Student: The target is a cadherin domain of human Cadherin-23: LNPIQTVSVLESAEPGTVIANITAIDHDLNPKLEYHIVGIVAKDDTDRLVPNQEDAFAVNINTGSVMVKSPMNRELVATYEVTLSVIDNASDLPERSVSVPNAKLTVNVLDVNDNTPQF

The starting antibody Fv is: VH: EVQLLESGGGLVQPGGSLRLSCAASGFYFRIFRMSWVRQAPGKGLEWVSSINYDGSSTYYADSVKGRFTISRDNSKNTLYLQMNSLRAEDTAVYYCARFDIYEIENQNDEDVWGQGTTVTVSS VL: QAVLTQPASLSASPGASASLTCTLRSGINVGGYSPYWYQQKPGSPPQYLLRYLSDSSKQQGSGVPSRFSGSKDASANAGILLISGLQSEDEADYYCMILDVNVFVFGGGTKLTVL

The predicted pose of the binder on its target:
């Protein structure tokens, strides 16, 4: 079963940073699980949709590791909701694979303390 | 091999209806957003409609909203476009397309287009 | 809603470079969008070439020669498809596309002639 997760990530996280793992608890019984992002919803701090965030994250198809792909900016996006489809490929044929319940990952983008000079 | 094959085009009178089908193979159809794009004779490409992976959200160009209905049957790996109240300006080649907008680490699926099916709306 | 403008035609010599533009209407910034590029030859469906958001977020289509590349021109508010080392088989129609809040928008297309 795929959990629903919430993580908090500093906006300073570099692209390539792994922020979550969406792996089944008993991976040995389901060694053919595949993980795909099927949706990303991004919202600012007033709960308004922020468009064009489809490349914000990527997932490792085999491990379910989710990583940052695009630099984050807390002033632009405060929250992401990432929907992942999990495919139980018990059959060796793609057309016969079975979907399990989707996983949901909520990403809260945190401000960093910085010493921005005042001019 | 990843393939999309459209069918259901033909000649229809204004005000008539047609249903287009797109048979998908070679990939996990049920996890991809799917789209219809059309091209009128001698004209450019026009996006018509999209549907998310599970069918829960549908999107339409203003030119077809209220007349066309996109749907999918994930158990049959098939995308549909129900076209009602057809007009002469709907005459076009209709393409089924998979636009890959989400990233897979170390591997990206590419956009895929079908060969198209022709709809002609004429008296 | 976004509007994409492409020149209707462009000509260039074999071996030269062609720079195809895809300009967004005023009030919409190209920096926030990923232009997708497609090639279409007569009688065939479009073929995916590439997409470009930034140097860190881009994709080249499988089998697309490296002489095709994408970029953006912020001063012109445009996506750019660059084709270097033009060959006769590059003669085709070229379309750009963006995704704008679940709505795909195509440009009108550019007919590239190689002569």
């Amino acid at each position: 079963l795929n959990p629903i997760q919430t993580v908090s990530v500093l906006e300073s996280a570099e692209p390539g940073t792994v922020i979550a793992n969406i792996t089944a608890i008993d991976h040995d019984l389901n060694p053919k699980l595949e993980y795909h992002i099927v949706g990303i919803v991004a919202k600012d701090d007033t709960d308004r949709l922020v468009p064009n965030q489809e490349d914000a994250f990527a997932v490792n198809i085999n491990t379910g590791s989710v990583m940052v792909k695009s630099p984050m900016n807390r002033e632009l996006v405060a929250t992401y909701e990432v929907t992942l489809s999990v495919i139980d490929n018990a059959s060796d044929l793609p057309e016969r694979s079975v979907s399990v319940p989707n996983a949901k990952l909520t990403v809260n983008v945190l401000d960093v303390n910085d010493n921005t000079p005042q001019f | 091999e990843v393939q999309l094959l459209e069918s259901g085009g033909g000649l229809v009178q204004p005000g008539g209806s047609l249903r287009l089908s797109c048979a998908a193979s070679g990939f996990y159809f049920r996890i991809f957003r799917m789209s219809w794009v059309r091209q009128a004779p001698g004209k450019g490409l026009e996006w018509v409609s999209s549907i998310n992976y599970d069918g829960s959200s549908t999107y339409y160009a203003d030119s077809v909203k209220g007349r066309f209905t996109i749907s999918r049957d994930n158990s049959k790996n098939t995308l549909y476009l129900q076209m009602n109240s057809l007009r002469a300006e709907d005459t076009a080649v209709y393409y089924c397309a998979r636009f890959d907008i989400y990233e897979i680490e170390n591997q990206n699926d590419e956009d895929v287009w079908g060969q198209g099916t022709t709809v002609t709306v004429s008296s | 809603q976004a509007v994409l403008t492409q020149p209707a035609s462009l000509s260039a010599s074999p071996g030269a470079s062609a720079s195809l533009t895809c300009t967004l209407r005023s009030g919409i910034n190209v920096g926030g969008y990923s232009p997708y590029w497609y090639q279409q030859k007569p009688g065939s469906p479009p073929q995916y070439l590439l997409r470009y958001l930034s140097d860190s977020s881009k994709q080249q289509g499988s089998g697309v020669p490296s002489r095709f590349s994408g970029s953006k021109d912020a001063s012109a508010n445009a996506g750019i498809l660059l084709i270097s080392g033009l060959q006769s088989e590059d003669e085709a129609d070229y379309y750009c596309m963006i995704l704008d809040v679940n709505v795909f928008v195509f440009g009108g297309g550019t007919k590239l002639t190689v002569l």

All structures and binding outcomes here are computed predictions, not measurements.

Numbering each chain sequentially, is binding predicted to improve with D to N at light chain (LC) position 100?

Tutor: No, it is predicted to be far worse. LC D100 only grazes target N52, yet with asparagine the binder cannot be placed reliably. That light contact does not explain so large a loss.

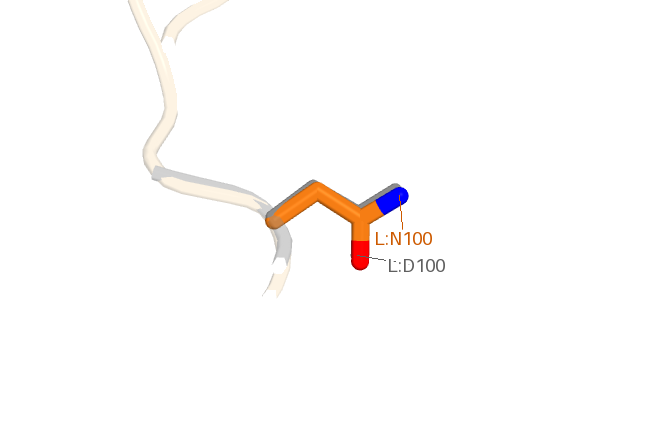
LC D to N at position 100, old binder overlaid on the new pose, with the old side chain gray, the new orange, and no target residue (otherwise blue) near enough to draw. Only one of the repeated predictions is pictured each time, with dashes for its possible hydrogen bonds; a bond that most other predictions lack is treated as absent in the text.

Student: Is a variant predicted to bind more strongly with R to I at heavy chain (HC) position 30, E to S at HC position 105 and L to A at LC position 99?

Tutor: No, weaker binding is predicted. HC position 30 trades a hydrogen bond to target S99 for packing against I87 and V98. HC S105 still bonds to target V59 but loses N60 and M67, while LC position 99 exchanges packing on target E54 for a backbone bond to N52. The pose shifts, and no single mutation can be blamed.

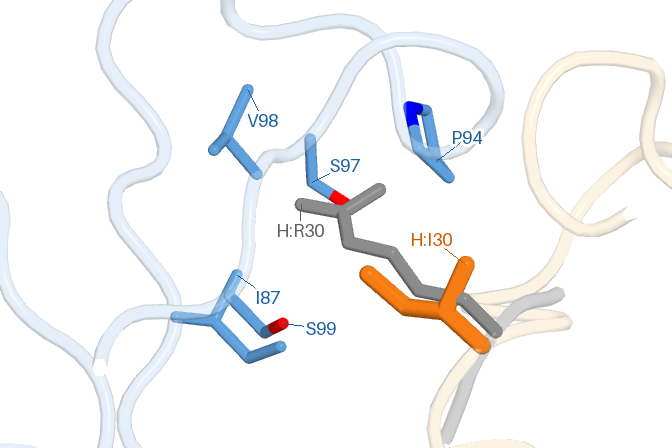
HC R to I at position 30, with target I87, P94, S97, V98 and S99.

Student: How do R to A at HC position 30 and Y to S at LC position 33 change predicted affinity?

Tutor: They are expected to raise it, and this becomes the working design. HC R30's hydrogen bond to target S99 and LC Y33's packing against target N52 disappear, and neither replacement makes a lasting contact. The contacts leave the gain unexplained.

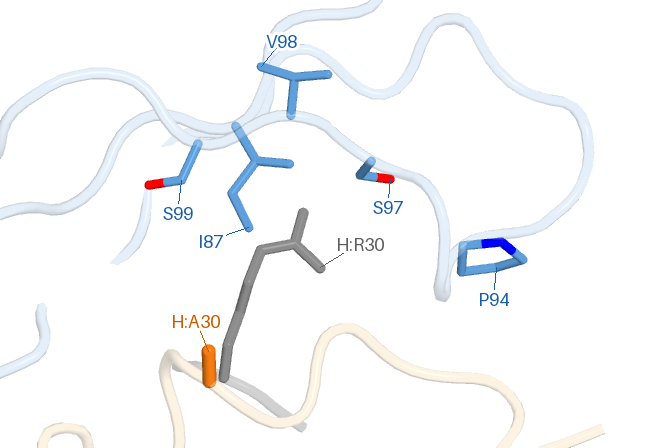
HC R to A at position 30, with target I87, P94, S97, V98 and S99.

Student: Are E to Y at HC position 105 and D to H at LC position 100 worth making?

Tutor: Probably not; binding is predicted to fall sharply. In the working design, HC E105 hydrogen-bonds to target V59 and N60, and LC D100 to target N52. The variant has no dependable pose. Losing the aspartate is a plausible cause, given the asparagine result, but the mutations are not separated.

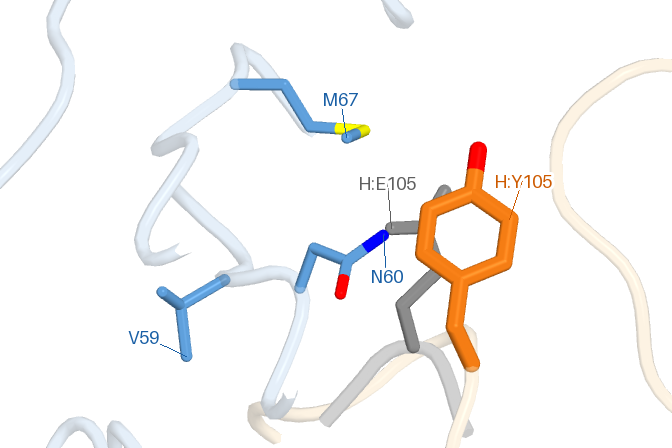
HC E to Y at position 105, with target V59, N60 and M67.

Student: Is modelled binding lower or higher after V to Y at LC position 101?

Tutor: Probably lower. Both residues rest on target P51 and bond through their backbone to N52, so the ring adds no new partner. Elsewhere, HC G26 loses its backbone bond to target E95, which may contribute.

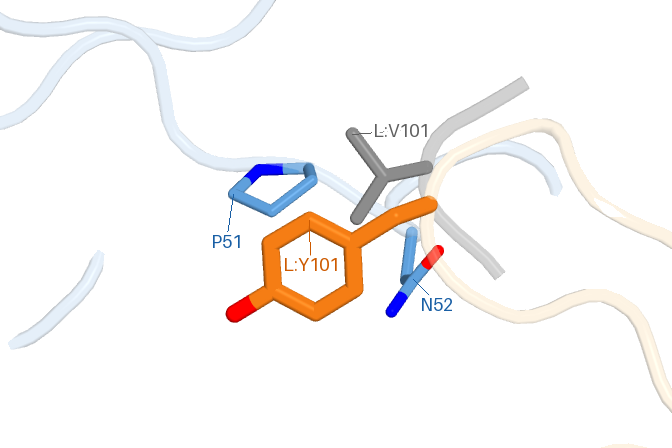
LC V to Y at position 101, with target P51 and N52.

Student: Does the modelled binder bind better with Y to K at HC position 28?

Tutor: No, it is predicted to bind worse. The tyrosine lies against target I87, S97 and S99. Lysine keeps I87 and hydrogen-bonds to N89 and the P94 backbone, but leaves both serines. A broad ring may suit this surface better than a flexible, charged chain.

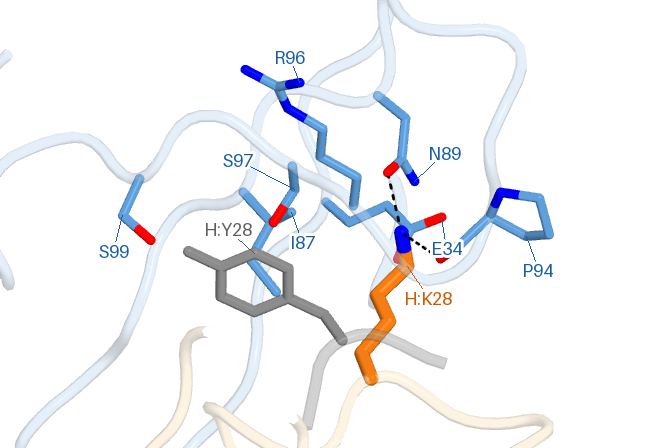
HC Y to K at position 28, with target residues including I87, N89, P94, S97 and S99.

Student: Is the variant with I to S at HC position 104 predicted to bind more strongly?

Tutor: Yes, stronger binding is predicted, and serine joins the working design. Isoleucine packs against target I61, whereas serine only brushes H36, V59 and I61. Less bulk may let the loop settle more comfortably. HC Y28 also gains contacts with target N89 and P94, while losing S99.

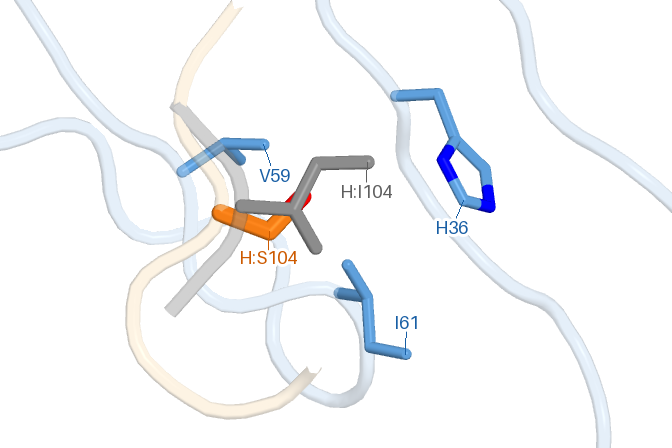
HC I to S at position 104, with target H36, V59 and I61.

Student: How does S to G at HC position 104 change computed affinity?

Tutor: It probably leaves it unchanged, so serine stays. Glycine still skims target V59 and I61, suggesting that smallness matters here more than the hydroxyl.

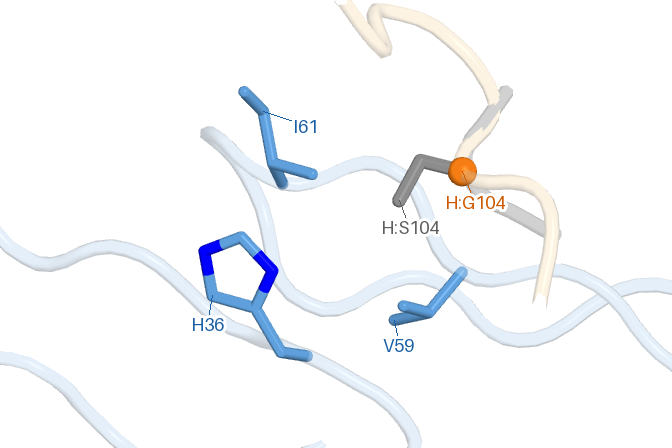
HC S to G at position 104, with target H36, V59 and I61.

Student: What about I to H at HC position 101? Worth it?

Tutor: Probably not; binding is predicted to fall. Either residue only grazes target E54. Despite a new salt bridge from HC R33 to target E54, LC S34, L99 and D100 lose their contacts with target D55, E54 and N52 respectively, so the harm may be indirect.

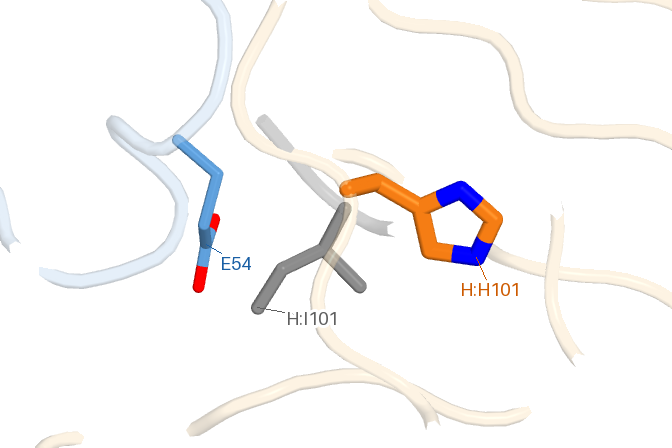
HC I to H at position 101, with target E54.

Student: Is predicted binding lower or higher after S to Y at LC position 34?

Tutor: Neither; it is essentially the same, and serine stays. A hydrogen bond to target D55 gives way to packing against that residue, apparently an even trade.

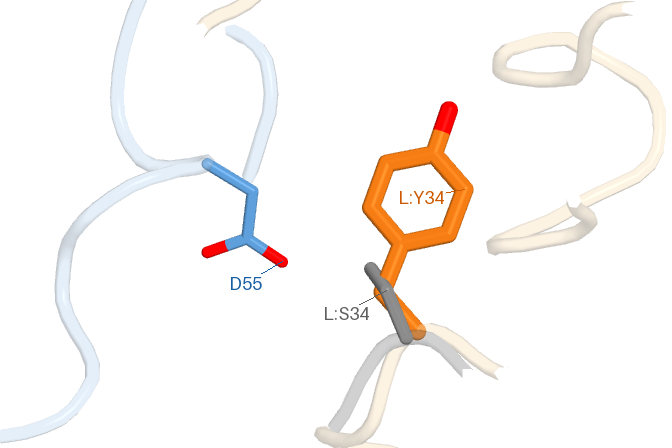
LC S to Y at position 34, with target D55.

Student: Does predicted binding improve with N to Y at HC position 106?

Tutor: No, it is about the same. Asparagine hydrogen-bonds to target N62 and the I61 backbone. Tyrosine instead leans on target N60, which may compensate.

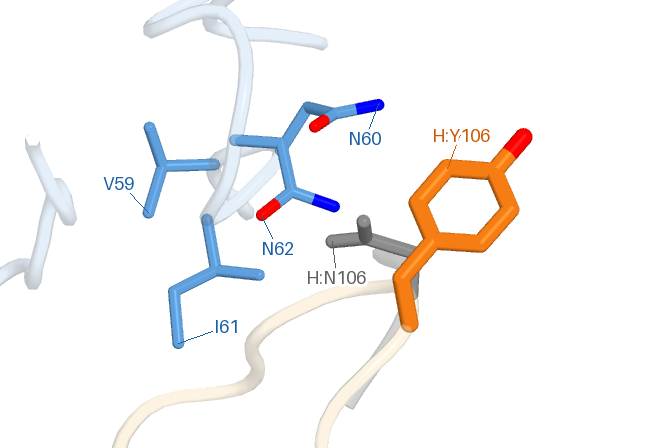
HC N to Y at position 106, with target V59, N60, I61 and N62.

Student: Is the variant with N to S at HC position 106 predicted to bind more strongly?

Tutor: No, it appears comparable, so asparagine stays. Serine sits against target I61 without those hydrogen bonds. A new salt bridge between LC R51 and target D55 may help offset the loss.

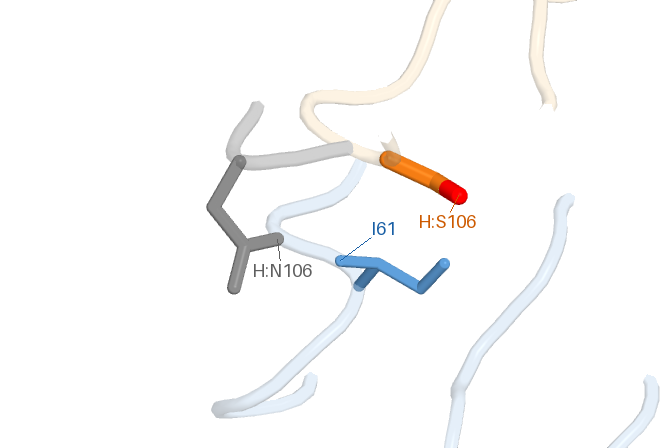
HC N to S at position 106, old binder overlaid on the new pose, with target I61.

Student: How does E to G at HC position 105 change expected affinity?

Tutor: It probably leaves it unchanged, and glutamate stays. Glutamate pairs backbone to backbone with target V59 and packs against N60 and M67, while glycine merely brushes V59. Those contacts seem dispensable in this design.

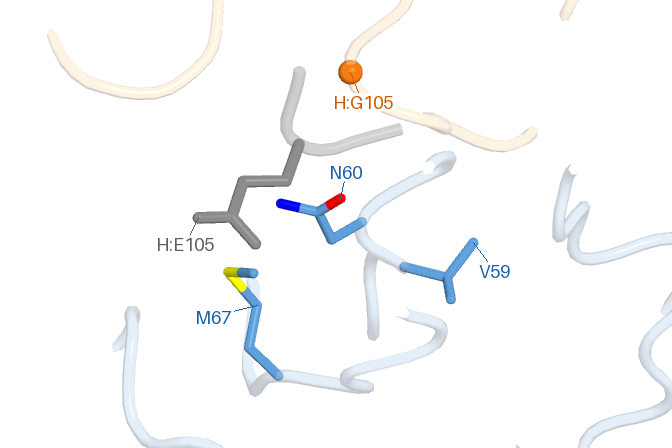
HC E to G at position 105, with target V59, N60 and M67.

Student: Would Y to E at HC position 102 with V to H at LC position 101 be worthwhile?

Tutor: Probably not; a steep fall in binding is predicted. HC Y102 covers target I37, V38, G39, I40 and E54, and LC V101 rests on target P51. The variant finds no convincing placement. Glutamate plausibly suits a largely hydrophobic patch beside an acid poorly, though either mutation could be responsible.

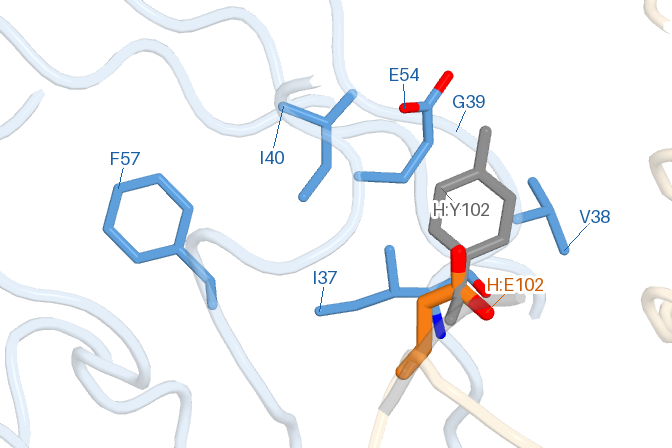
HC Y to E at position 102, with target I37, V38, G39, I40, E54 and F57.

Student: Is computed binding lower or higher after A to R at HC position 30 and S to Y at LC position 33?

Tutor: Much lower. Neither small residue holds a steady target contact, yet restoring the starting pair leaves no reliable pose. The contacts do not say why.

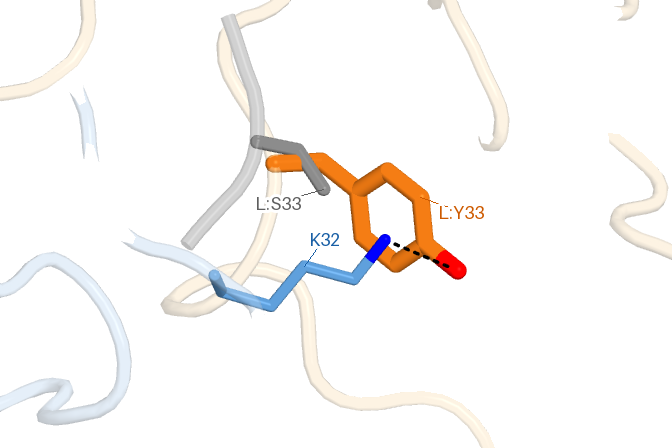
LC S to Y at position 33, old binder overlaid on the new pose, with target K32.

Student: Is the binder expected to bind better with Y to W at HC position 28?

Tutor: No, about the same, so tyrosine stays. Tryptophan keeps the packing against target N89 and P94, exchanges I87 and R96 for L93 and S97, and hydrogen-bonds to E34. Together with the lysine result, this suggests a preference for aromatics.

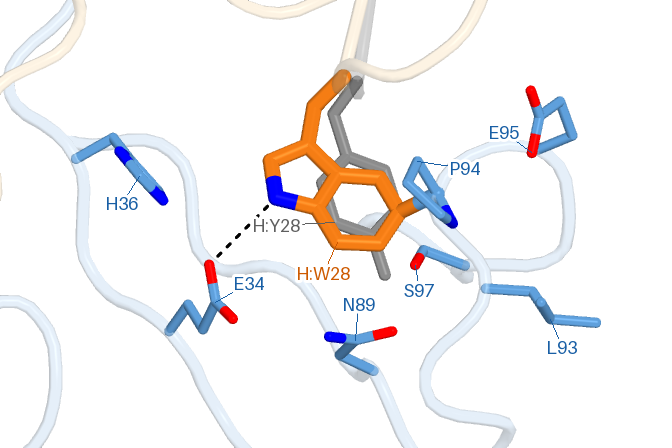
HC Y to W at position 28, with target residues including E34, N89, L93, P94 and S97.

Student: Is a variant predicted to bind more strongly with A to R at HC position 30, S to Y at LC position 33 and S to V at LC position 57?

Tutor: Yes, stronger binding is predicted, and all three enter the working design. Where their predecessors had no steady partners, HC R30 hydrogen-bonds to target S97 and S99, and LC Y33 to target N52. LC V57 packs against target K69, which serine only grazed. Valine alone separates this variant from the pair that fared so badly, so it makes the difference in this background. It may steady the pose by resting on the lysine's hydrocarbon stem.

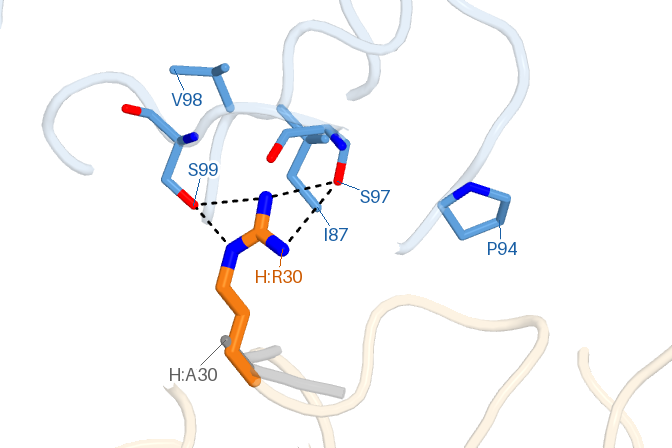
HC A to R at position 30, with target I87, P94, S97, V98 and S99.

Student: How does N to V at HC position 106 change predicted affinity?

Tutor: It probably lowers it. Asparagine now hydrogen-bonds to target N60, N62 and the I61 backbone, whereas valine only packs against I61. Tyrosine and serine were tolerated without such bonds, so valine's branched, nonpolar shape or the changed background may matter.

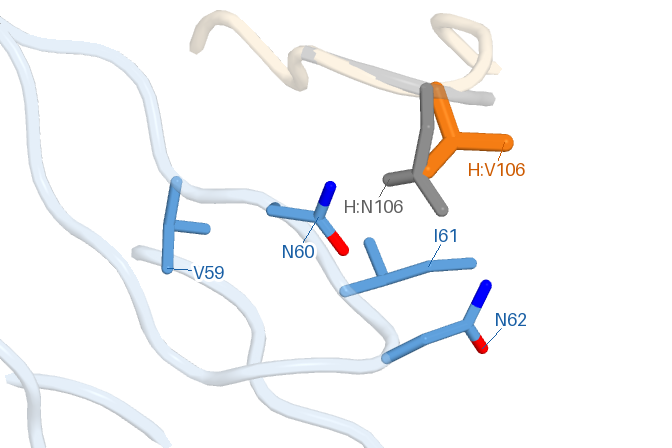
HC N to V at position 106, with target V59, N60, I61 and N62.

Student: Which design ranks highest overall?

Tutor: The current working design: VH: EVQLLESGGGLVQPGGSLRLSCAASGFYFRIFRMSWVRQAPGKGLEWVSSINYDGSSTYYADSVKGRFTISRDNSKNTLYLQMNSLRAEDTAVYYCARFDIYESENQNDEDVWGQGTTVTVSS VL: QAVLTQPASLSASPGASASLTCTLRSGINVGGYSPYWYQQKPGSPPQYLLRYLSDSVKQQGSGVPSRFSGSKDASANAGILLISGLQSEDEADYYCMILDVNVFVFGGGTKLTVL

It differs from the start by I to S at HC position 104 and S to V at LC position 57. Its predicted binding is far better, and its interface is confidently modelled.

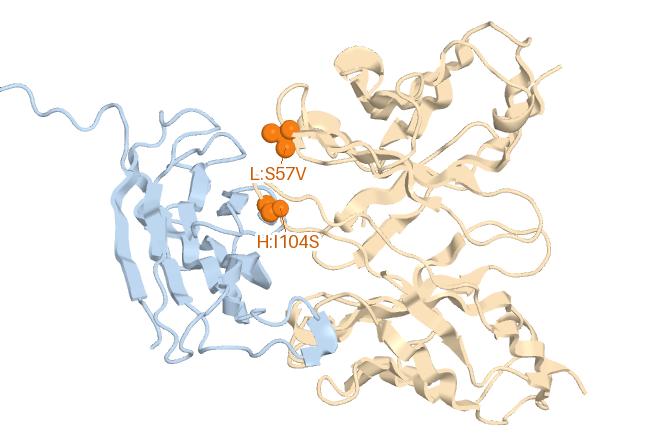
The final complex, target pale blue and binder pale orange, with side chains that differ from the start as orange spheres.

Student: What does this target want from a binder?

Tutor: The predictions favor an aromatic at HC position 28 near target N89 and P94, and a small residue at HC position 104 beside target I61. They favor LC D100 by target N52, and LC V57 against target K69 when HC R30 and LC Y33 are present. HC Y102 across target I37 to I40 looks central, though it is never changed alone.

HC position 105 tolerates glycine, LC position 34 tyrosine, and HC position 106 serine or tyrosine, all without gain. The predictions disfavor lysine at HC position 28, histidine at HC position 101, asparagine at LC position 100, and pairing HC R30 and LC Y33 without LC V57. Valine at HC position 106 and tyrosine at LC position 101 are probably best avoided too.